Nanobody design against a Streptomyces DUF3558 domain-containing protein

Target sequence: MLVADGSQAKPLRALTALCAVLAFGVGCGDGQGDFSFDASSVKATLPDSAVVPGWDETVAPVAYPLEKAKELAVARCDGDGSCENVRYVGMSGVRRHDKPWVSFYVMTYDDPTAADAAYGTVWKAWQAQVPGRPALSLGEIGDRNDAVMGESVSMVKGAKSVLIQARVGSAIMLTTGESGADVRMDPALLKKLATVFAERAGQVQDSEQPSSAPAS

Starting nanobody (VHH): QVQLVETGGGLVQAGGSLRLSCVASGGLSSLSEVGWFRQAPGKERDFVAGINLMHGVTYYQDSVKGRFTISRDNAKNTVYLQMNSLKPEDTAVYYCKAIKRPVLGNPRITDVWGRGTLVTVSS

Structure prediction before any mutation:
């Protein structure tokens, strides 16, 4: 944070940086009431190979209104309520031969209240796919987060899955990792990637350019 | 709806080869994994080989490593099991199994089984 010492632009820049940080790590402040996702801004939240240098993109970032996503089989809505009030969906994915396969999913809502109301239903639907369910404590990611690690439903004996769900404002994000028997699951890597995803989602909702910095 | 049809089974002498095919009506693009299982008379169904269709990684039961190869042809919506150096203990009904790809809004994993094809390896 810059001190006011005769440099008027520095205090303004510091305040801007603090607002961006606060929007990322805490619920949205008052006065942000007019942000609305569209397909372009949803796509901008999704991590790509820039955050994991040297990895390949299995799915380049894509985003669609829910109805279009259903036509393209990117989304499917079967009576469990997980699509309720969703406006846009998006996905991306990255892979390297010696690392877990990582997918990113995002669903957006009209406002943070709608996203928060949907959060539990979405999490219940996704976490049901990871039998054995040791919870992971991830600390502060987004406004709300949950994670599990367990055995994958994959045919691969010994395969592990990590699922990390977070909400940032009007977006619910899921970061998933899958490993085969030959690749050790790395929950710390998935936590770092989910953190980058949440940071990008906060930046987009603050009308900032999302960071392309590699996950640390 | 995805349906799986296996072909290529038959009678073969020990040391011989067969190639099994699993054709997925409805295509491979909706599937995340395809694999082969086998069931010998009086035994439980046992995993043989699998392929993840999203990133291409293959995996094998130890008893078949080096002898069996799983592969795919997306244009034909087919997954193959090439079986070489066959032994009498490879005699079984071979089943294809597929796992449908999870998508947003429908996270339920569903699987589909084929009807099976008999492989008999004579001494």
């Amino acid at each position: 944070m810059l001190v006011a010492d005769g440099s008027q632009a520095k205090p303004l820049r510091a305040l801007t940086a603090l607002c961006a940080v606060l929007a990322f790590g805490v619920g949205c402040g008052d006065g942000q009431g007019d942000f609305s996702f569209d397909a372009s801004s949803v796509k901008a939240t999704l991590p790509d190979s820039a955050v994991v240098p040297g990895w390949d993109e299995t799915v380049a970032p894509v985003a669609y209104p829910l109805e279009k996503a259903k036509e393209l089989a990117v989304a499917r809505c079967d009576g469990d309520g997980s699509c309720e009030n969703v406006r846009y969906v998006g996905m991306s994915g990255v892979r390297r031969h010696d690392k877990p396969w990582v997918s990113f999913y995002v669903m957006t809502y009209d406002d943070p209240t709608a996203a928060d109301a949907a959060y539990g239903t979405v999490w219940k639907a996704w976490q049901a796919q990871v039998p054995g369910r040791p919870a992971l404590s991830l600390g502060e990611i987004g406004d709300r987060n949950d994670a599990v690690m367990g055995e994958s439903v994959s045919m691969v004996k010994g395969a592990k899955s990590v699922l990390i769900q977070a909400r940032v404002g009007s977006a619910i994000m899921l970061t998933t990792g899958e490993s085969g028997a030959d690749v050790r699951m790395d929950p710390a890597l998935l936590k770092k990637l989910a953190t980058v995803f949440a940071e990008r989602a906060g930046q987009v909702q603050d009308s900032e350019q999302p960071s392309s910095a590699p996950a640390s | 709806q995805v349906q799986l049809v296996e072909t290529g089974g038959g009678l073969v002498q020990a040391g011989g080869s067969l190639r099994l095919s699993c054709v997925a009506s409805g295509g491979l693009s909706s599937l995340s994994e395809v694999g082969w299982f086998r069931q010998a008379p009086g035994k439980e169904r046992d995993f043989v080989a699998g392929i993840n269709l999203m990133h291409g990684v293959t995996y094998y039961q130890d008893s078949v490593k080096g002898r069996f190869t799983i592969s795919r042809d997306n244009a034909k919506n087919t997954v193959y099991l090439q079986m070489n150096s066959l032994k009498p203990e490879d005699t079984a009904v071979y089943y294809c199994k597929a796992i449908k790809r999870p998508v947003l809004g429908n996270p339920r994993i569903t699987d589909v089984w084929g009807r099976g094809t008999l492989v008999t390896v004579s001494s």

The site on this DUF3558 protein, whose sequence here may be a single domain, comprised a sheet face with neighbouring loops and a helix. The binder's CDR3 lay across target V74, A75 and R76 and reached helix residues A125, W126 and Q129. CDR2 sat by target W101, and all three CDRs approached the target's V153–V156 loop. All structures and binding outcomes here were computed by a structure prediction model, and none was measured experimentally. Numbering is sequential along each chain, and each step mutated the template, the best binder so far.

Step 1. G56->D changed a CDR2 glycine that had no lasting target contact. The variant came out ahead in the prediction and became the template. D56 only grazed target R95, but binder M54 moved from target W101 to V59 and S103, and binder F37 reached target M155. Charge attraction to R95 or a less flexible CDR2 may have helped.

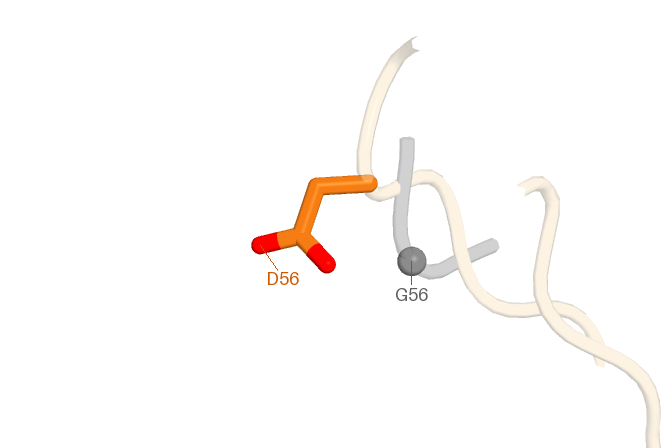
G56->D, with the old side chain gray and the new one orange; target residues, blue in close-ups, were too distant to draw here. Only one of the repeated predictions is pictured each time, with dashes for its possible hydrogen bonds; the text follows the consensus of the predictions, so the two can differ.

Step 2. V103->I enlarged a CDR3 residue lying against target V74, A75 and R76. Predicted binding was about the same, and the template stayed. Isoleucine met the same residues, so its extra carbon apparently added little.

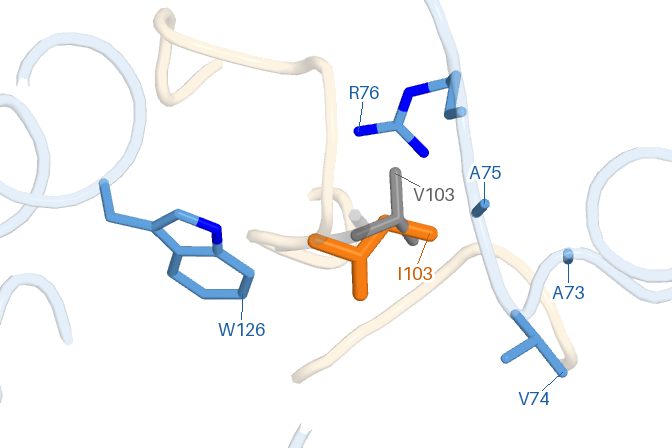
V103->I beside target A73–R76 and W126.

Step 3. V34->Q + D56->S + V103->A altered each CDR. V34 had brushed target M155, D56 had grazed R95, and V103 had covered V74–R76. The variant was predicted to bind more weakly and was dropped. Q34 still brushed M155, S56 had no stable partner, and A103 merely skimmed target D78. Lost valine packing or the lost charge could have been responsible.

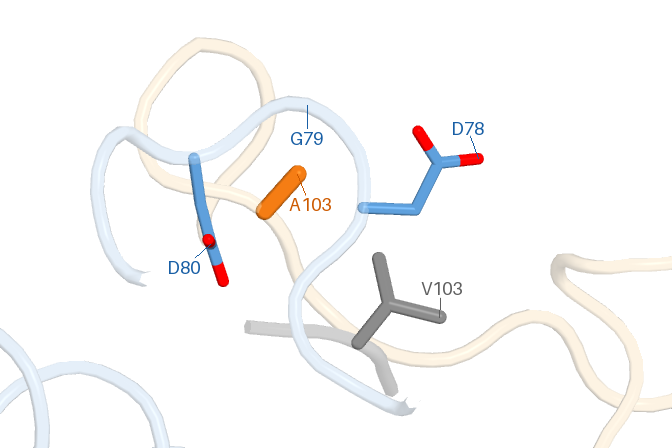
V103->A near target D78, G79 and D80, with the old binder overlaid on the new pose.

Step 4. V34->M lengthened the CDR1 residue at the edge of target M155. The prediction was level, and the mutation was not kept. Methionine made equally marginal contact, suggesting that this position contributed little to the interface.

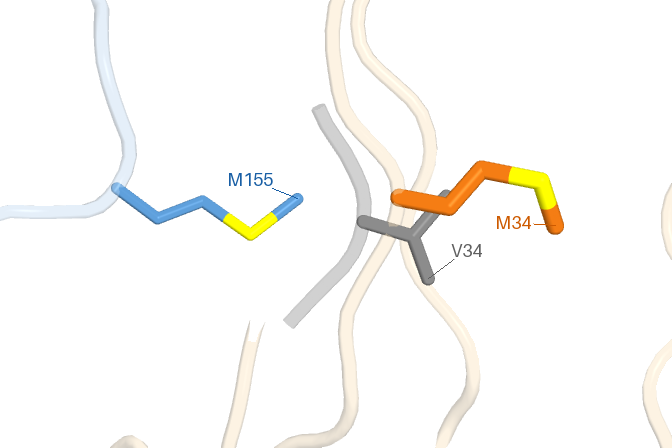
V34->M beside target M155.

Step 5. N106->Y replaced a CDR3 asparagine that rested on target D78 and hydrogen-bonded to it. Predicted binding hardly moved, so the template stood. Y106 lay against target R76 and formed a backbone hydrogen bond with it, perhaps offsetting the loss at D78.

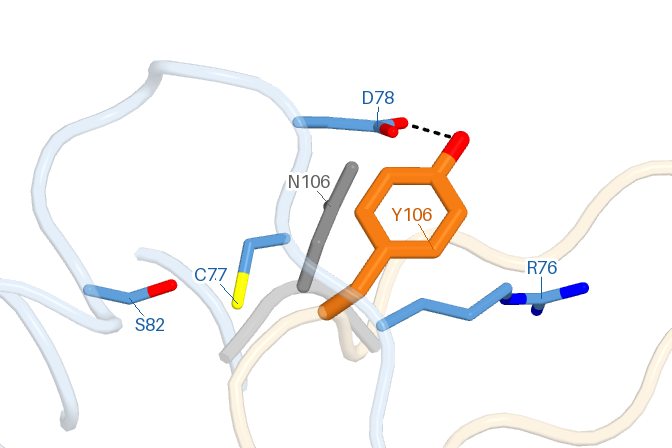
N106->Y among target R76, C77, D78 and S82.

Step 6. N52->K put a positive charge on a CDR2 residue touching target W101. The variant tied in the prediction and was set aside. K52 kept that contact, adding a hydrogen bond to target S154 and a salt bridge to E178. The cost of desolvating and ordering a lysine may have cancelled these gains.

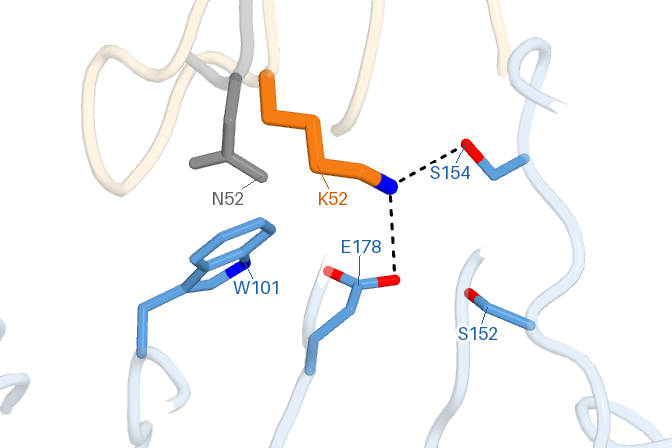
N52->K with target W101, S152, S154 and E178.

Step 7. Y59->A removed a CDR2 ring that leaned on target W101 and V156. Predicted binding was similar, and the template was retained. A59 still reached V156, which suggested that the ring's contact with W101 was dispensable.

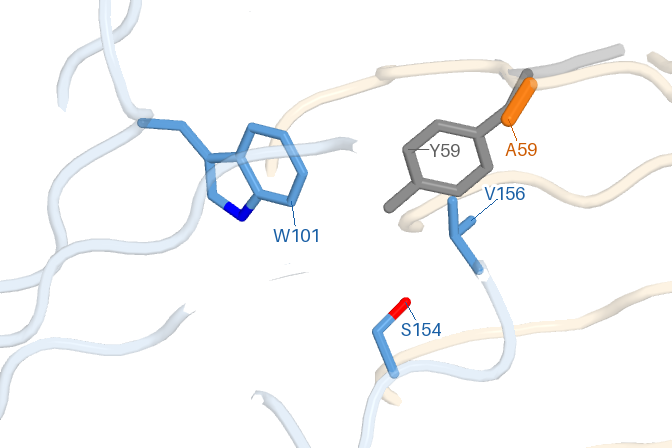
Y59->A near target W101, S154 and V156.

Step 8. G105->A added a methyl group where the CDR3 backbone hydrogen-bonded to target S82. The prediction showed no real change, and glycine stayed. A105 preserved the bond and touched target C83, so there seemed to be room for a side chain but little reward.

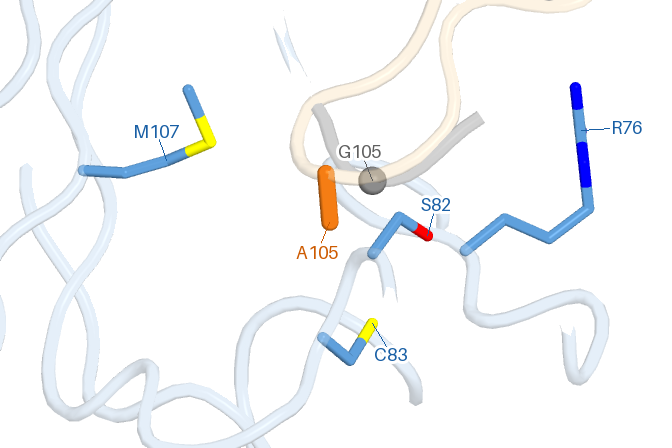
G105->A with target R76, S82, C83 and M107.

Step 9. V34->L + R101->G + G105->Q changed residues that had, respectively, brushed target M155, brushed R76 and bonded to S82. The variant drew level in the prediction and was not adopted. L34 and G101 remained peripheral, while Q105 exchanged the S82 bond for packing against target C83 and M107, possibly an even trade.

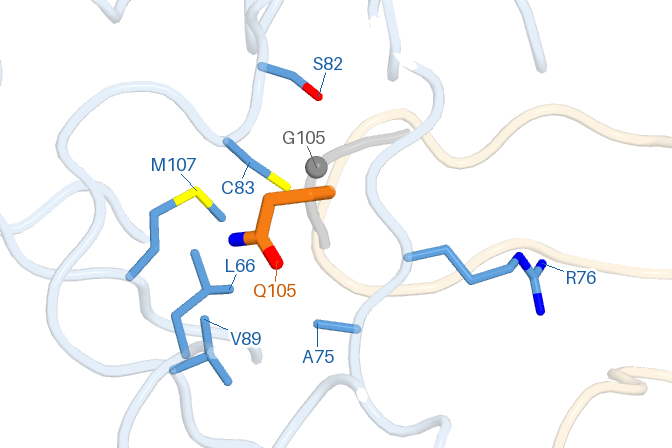
G105->Q near target R76, S82, C83 and M107.

Step 10. I99->L + V103->I + L104->I reshaped hydrophobic side chains in CDR3. I99 had contacted target S154 and M155, and V103 had covered V74–R76. L104 had nestled among target A75, V89, Y105 and M107, its backbone bonded to that of R76. The variant was predicted to bind more tightly and became the template. Each new residue kept the same partners, so the contacts did not explain the gain. Altered branching may have improved the fit, but no single mutation could be credited.

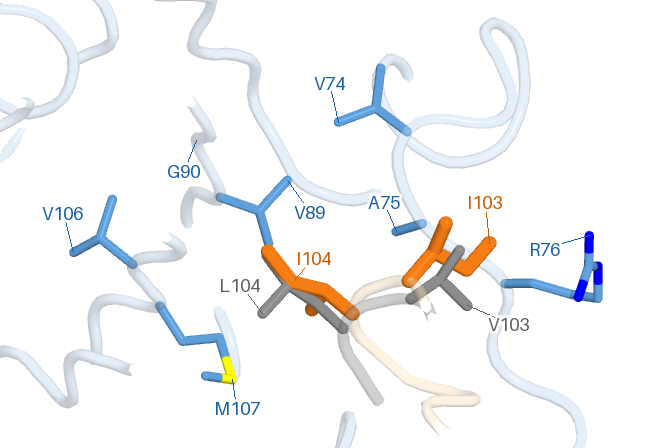
L104->I and V103->I against target V74–R76, V89 and M107.

Step 11. K100->R + P102->Y + N106->Y added bulk to CDR3. K100 had lacked a regular partner, P102 had rested on target W126, and N106 had bonded to target R76 and D78. Predicted binding was essentially unchanged, as was the template. R100 skimmed target A73, Y102 spread over A73–R76, and Y106 met D80 and A125. Binder I103 lost target A75 and R76, so Y102 may simply have taken over its neighbour's surface.

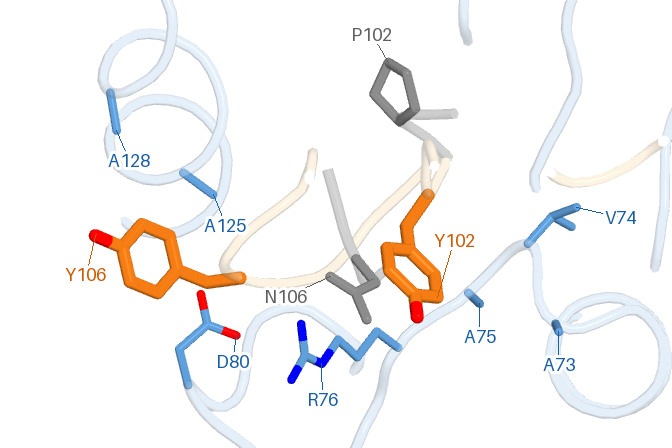
N106->Y and P102->Y near target A73–R76, D80 and A125, with the old binder overlaid on the new pose.

Step 12. Y59->F + L99->Y + I103->F changed residues lying on target V156, on S154 and M155, and on V74–R76, respectively. The variant came out even in the prediction and was not carried forward. F59 added target W101, Y99 added V153, and F103 swapped V74 for A73. These surfaces apparently accepted rings without preferring them.

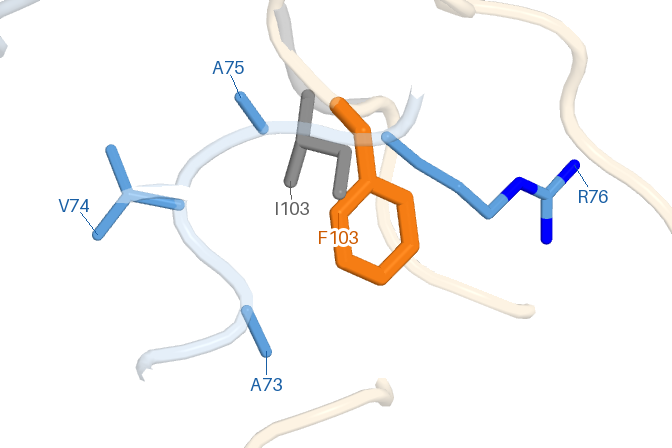
I103->F against target A73–R76.

Step 13. M54->F + D56->G + I109->V replaced residues that had touched target V59, grazed R95, and lain against Q129 and V153, respectively. The variant came out behind in the prediction and was discarded. Neither F54 nor G56 held a target contact, while V109 kept V153 and made a backbone hydrogen bond to Q129. Binder H55 lost its hydrogen bonds to target T58 and S103, pointing to a displaced CDR2, although the mutations were not separated.

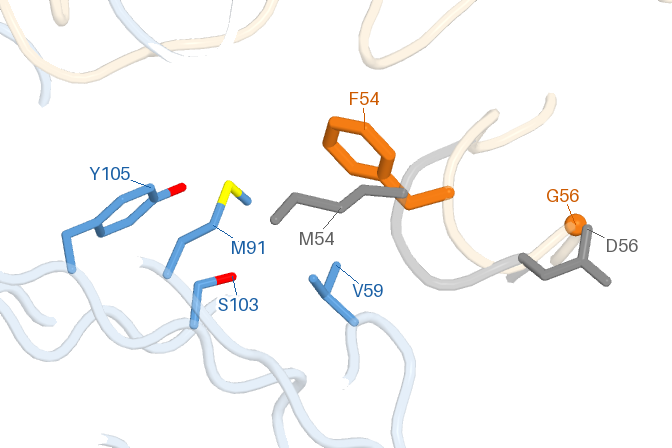
M54->F and D56->G with target V59, M91, S103 and Y105.

Step 14. N106->Y was tried on the newer template, where the asparagine bonded to target R76 and D78. The prediction was again level, and asparagine stayed. Tyrosine retained the R76 contacts without the D78 bond, which therefore seemed replaceable.

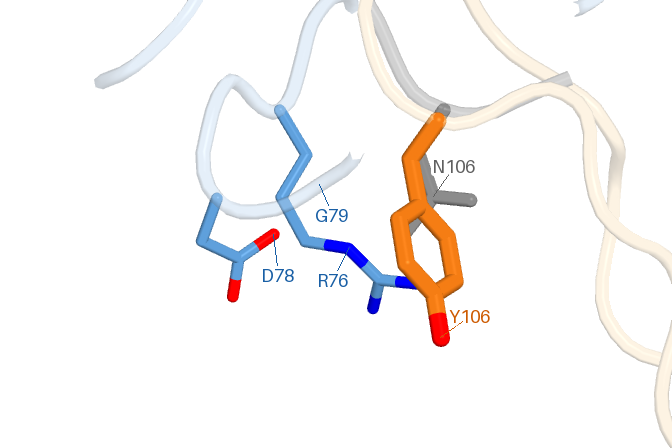
N106->Y beside target R76, D78 and G79.

Step 15. I103->V restored the original residue where isoleucine had covered target V74–R76. The variant was predicted to bind more tightly and became the template. V103 had the same partners, while binder I109 gained a backbone hydrogen bond to target Q129 and binder I104 left target A75. Since the two residues had tied in step 2, the preference for valine probably depended on having L99 or I104 in the loop.

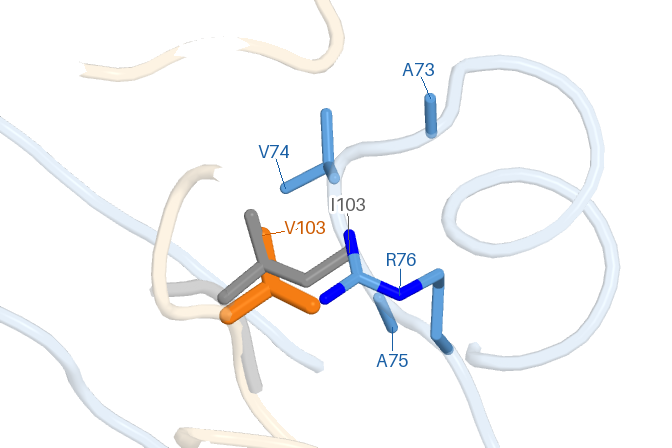
I103->V against target A73–R76.

Step 16. P107->D replaced the CDR3 proline seated on target A125 and W126. The variant was predicted to bind far more weakly and was rejected. D107 scarcely reached A125, and the bonds from binder N106 to target D78 and binder I109 to target Q129 disappeared. A charged side chain probably suited this nonpolar patch poorly, and proline may also have held the loop in shape.

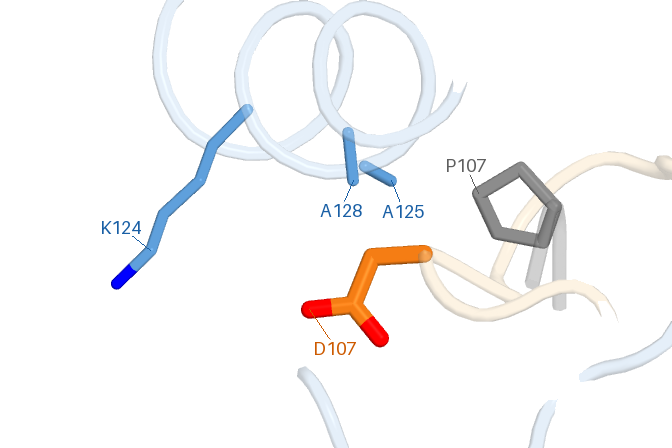
P107->D near target K124, A125 and A128, with the old binder overlaid on the new pose.

Step 17. H55->M + K97->L + P107->A changed CDR2 and CDR3. H55 had hydrogen-bonded to target T58 and S103 while fitting against G93, W101 and V102. K97 had touched target M155, and P107 had sat on A125 and W126. The variant came out far behind in the prediction, leaving the template in place. M55 kept only packing against T58, whereas L97 and A107 retained their partners. Losing the histidine's network was a plausible cause, though the other mutations may have contributed.

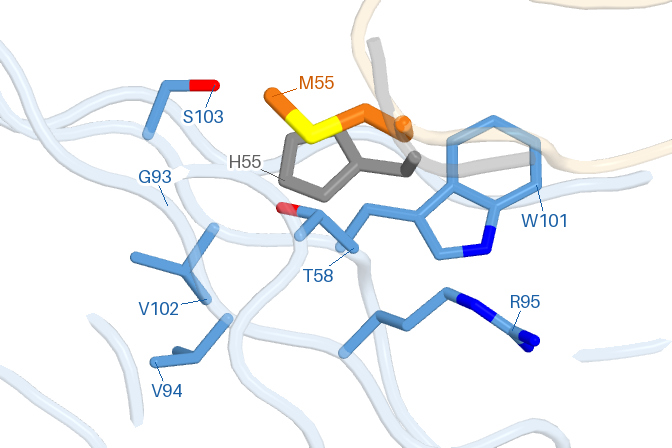
H55->M among target T58, G93, W101, V102 and S103.

The best design was the template from step 15, carrying G56->D + I99->L + L104->I. It came out far ahead of the start in the prediction, with a confidently modelled interface.

Final nanobody: QVQLVETGGGLVQAGGSLRLSCVASGGLSSLSEVGWFRQAPGKERDFVAGINLMHDVTYYQDSVKGRFTISRDNAKNTVYLQMNSLKPEDTAVYYCKALKRPVIGNPRITDVWGRGTLVTVSS

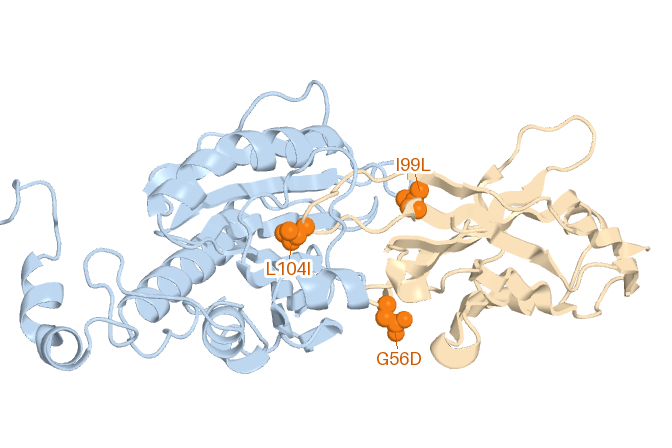
The final complex, with the target pale blue, the binder pale orange and side chains differing from the start as orange spheres.

Against this target, the predictions favored aliphatic side chains in CDR3: L99 on target M155, V103 on V74–R76, and I104 against V89, Y105 and M107. They also favored keeping binder P107 on the target helix at A125 and W126. In CDR2, the preferred arrangement had M54 on the target sheet, H55 hydrogen-bonded to target T58 and S103, and aspartate at 56. Binder positions 52, 59, 105 and 106 tolerated the substitutions tried, without predicted benefit even from a new salt bridge. The clearest thing to avoid was aspartate at 107. Combinations that removed H55, replaced M54 and D56, or shrank V103 while removing D56 were also disfavored.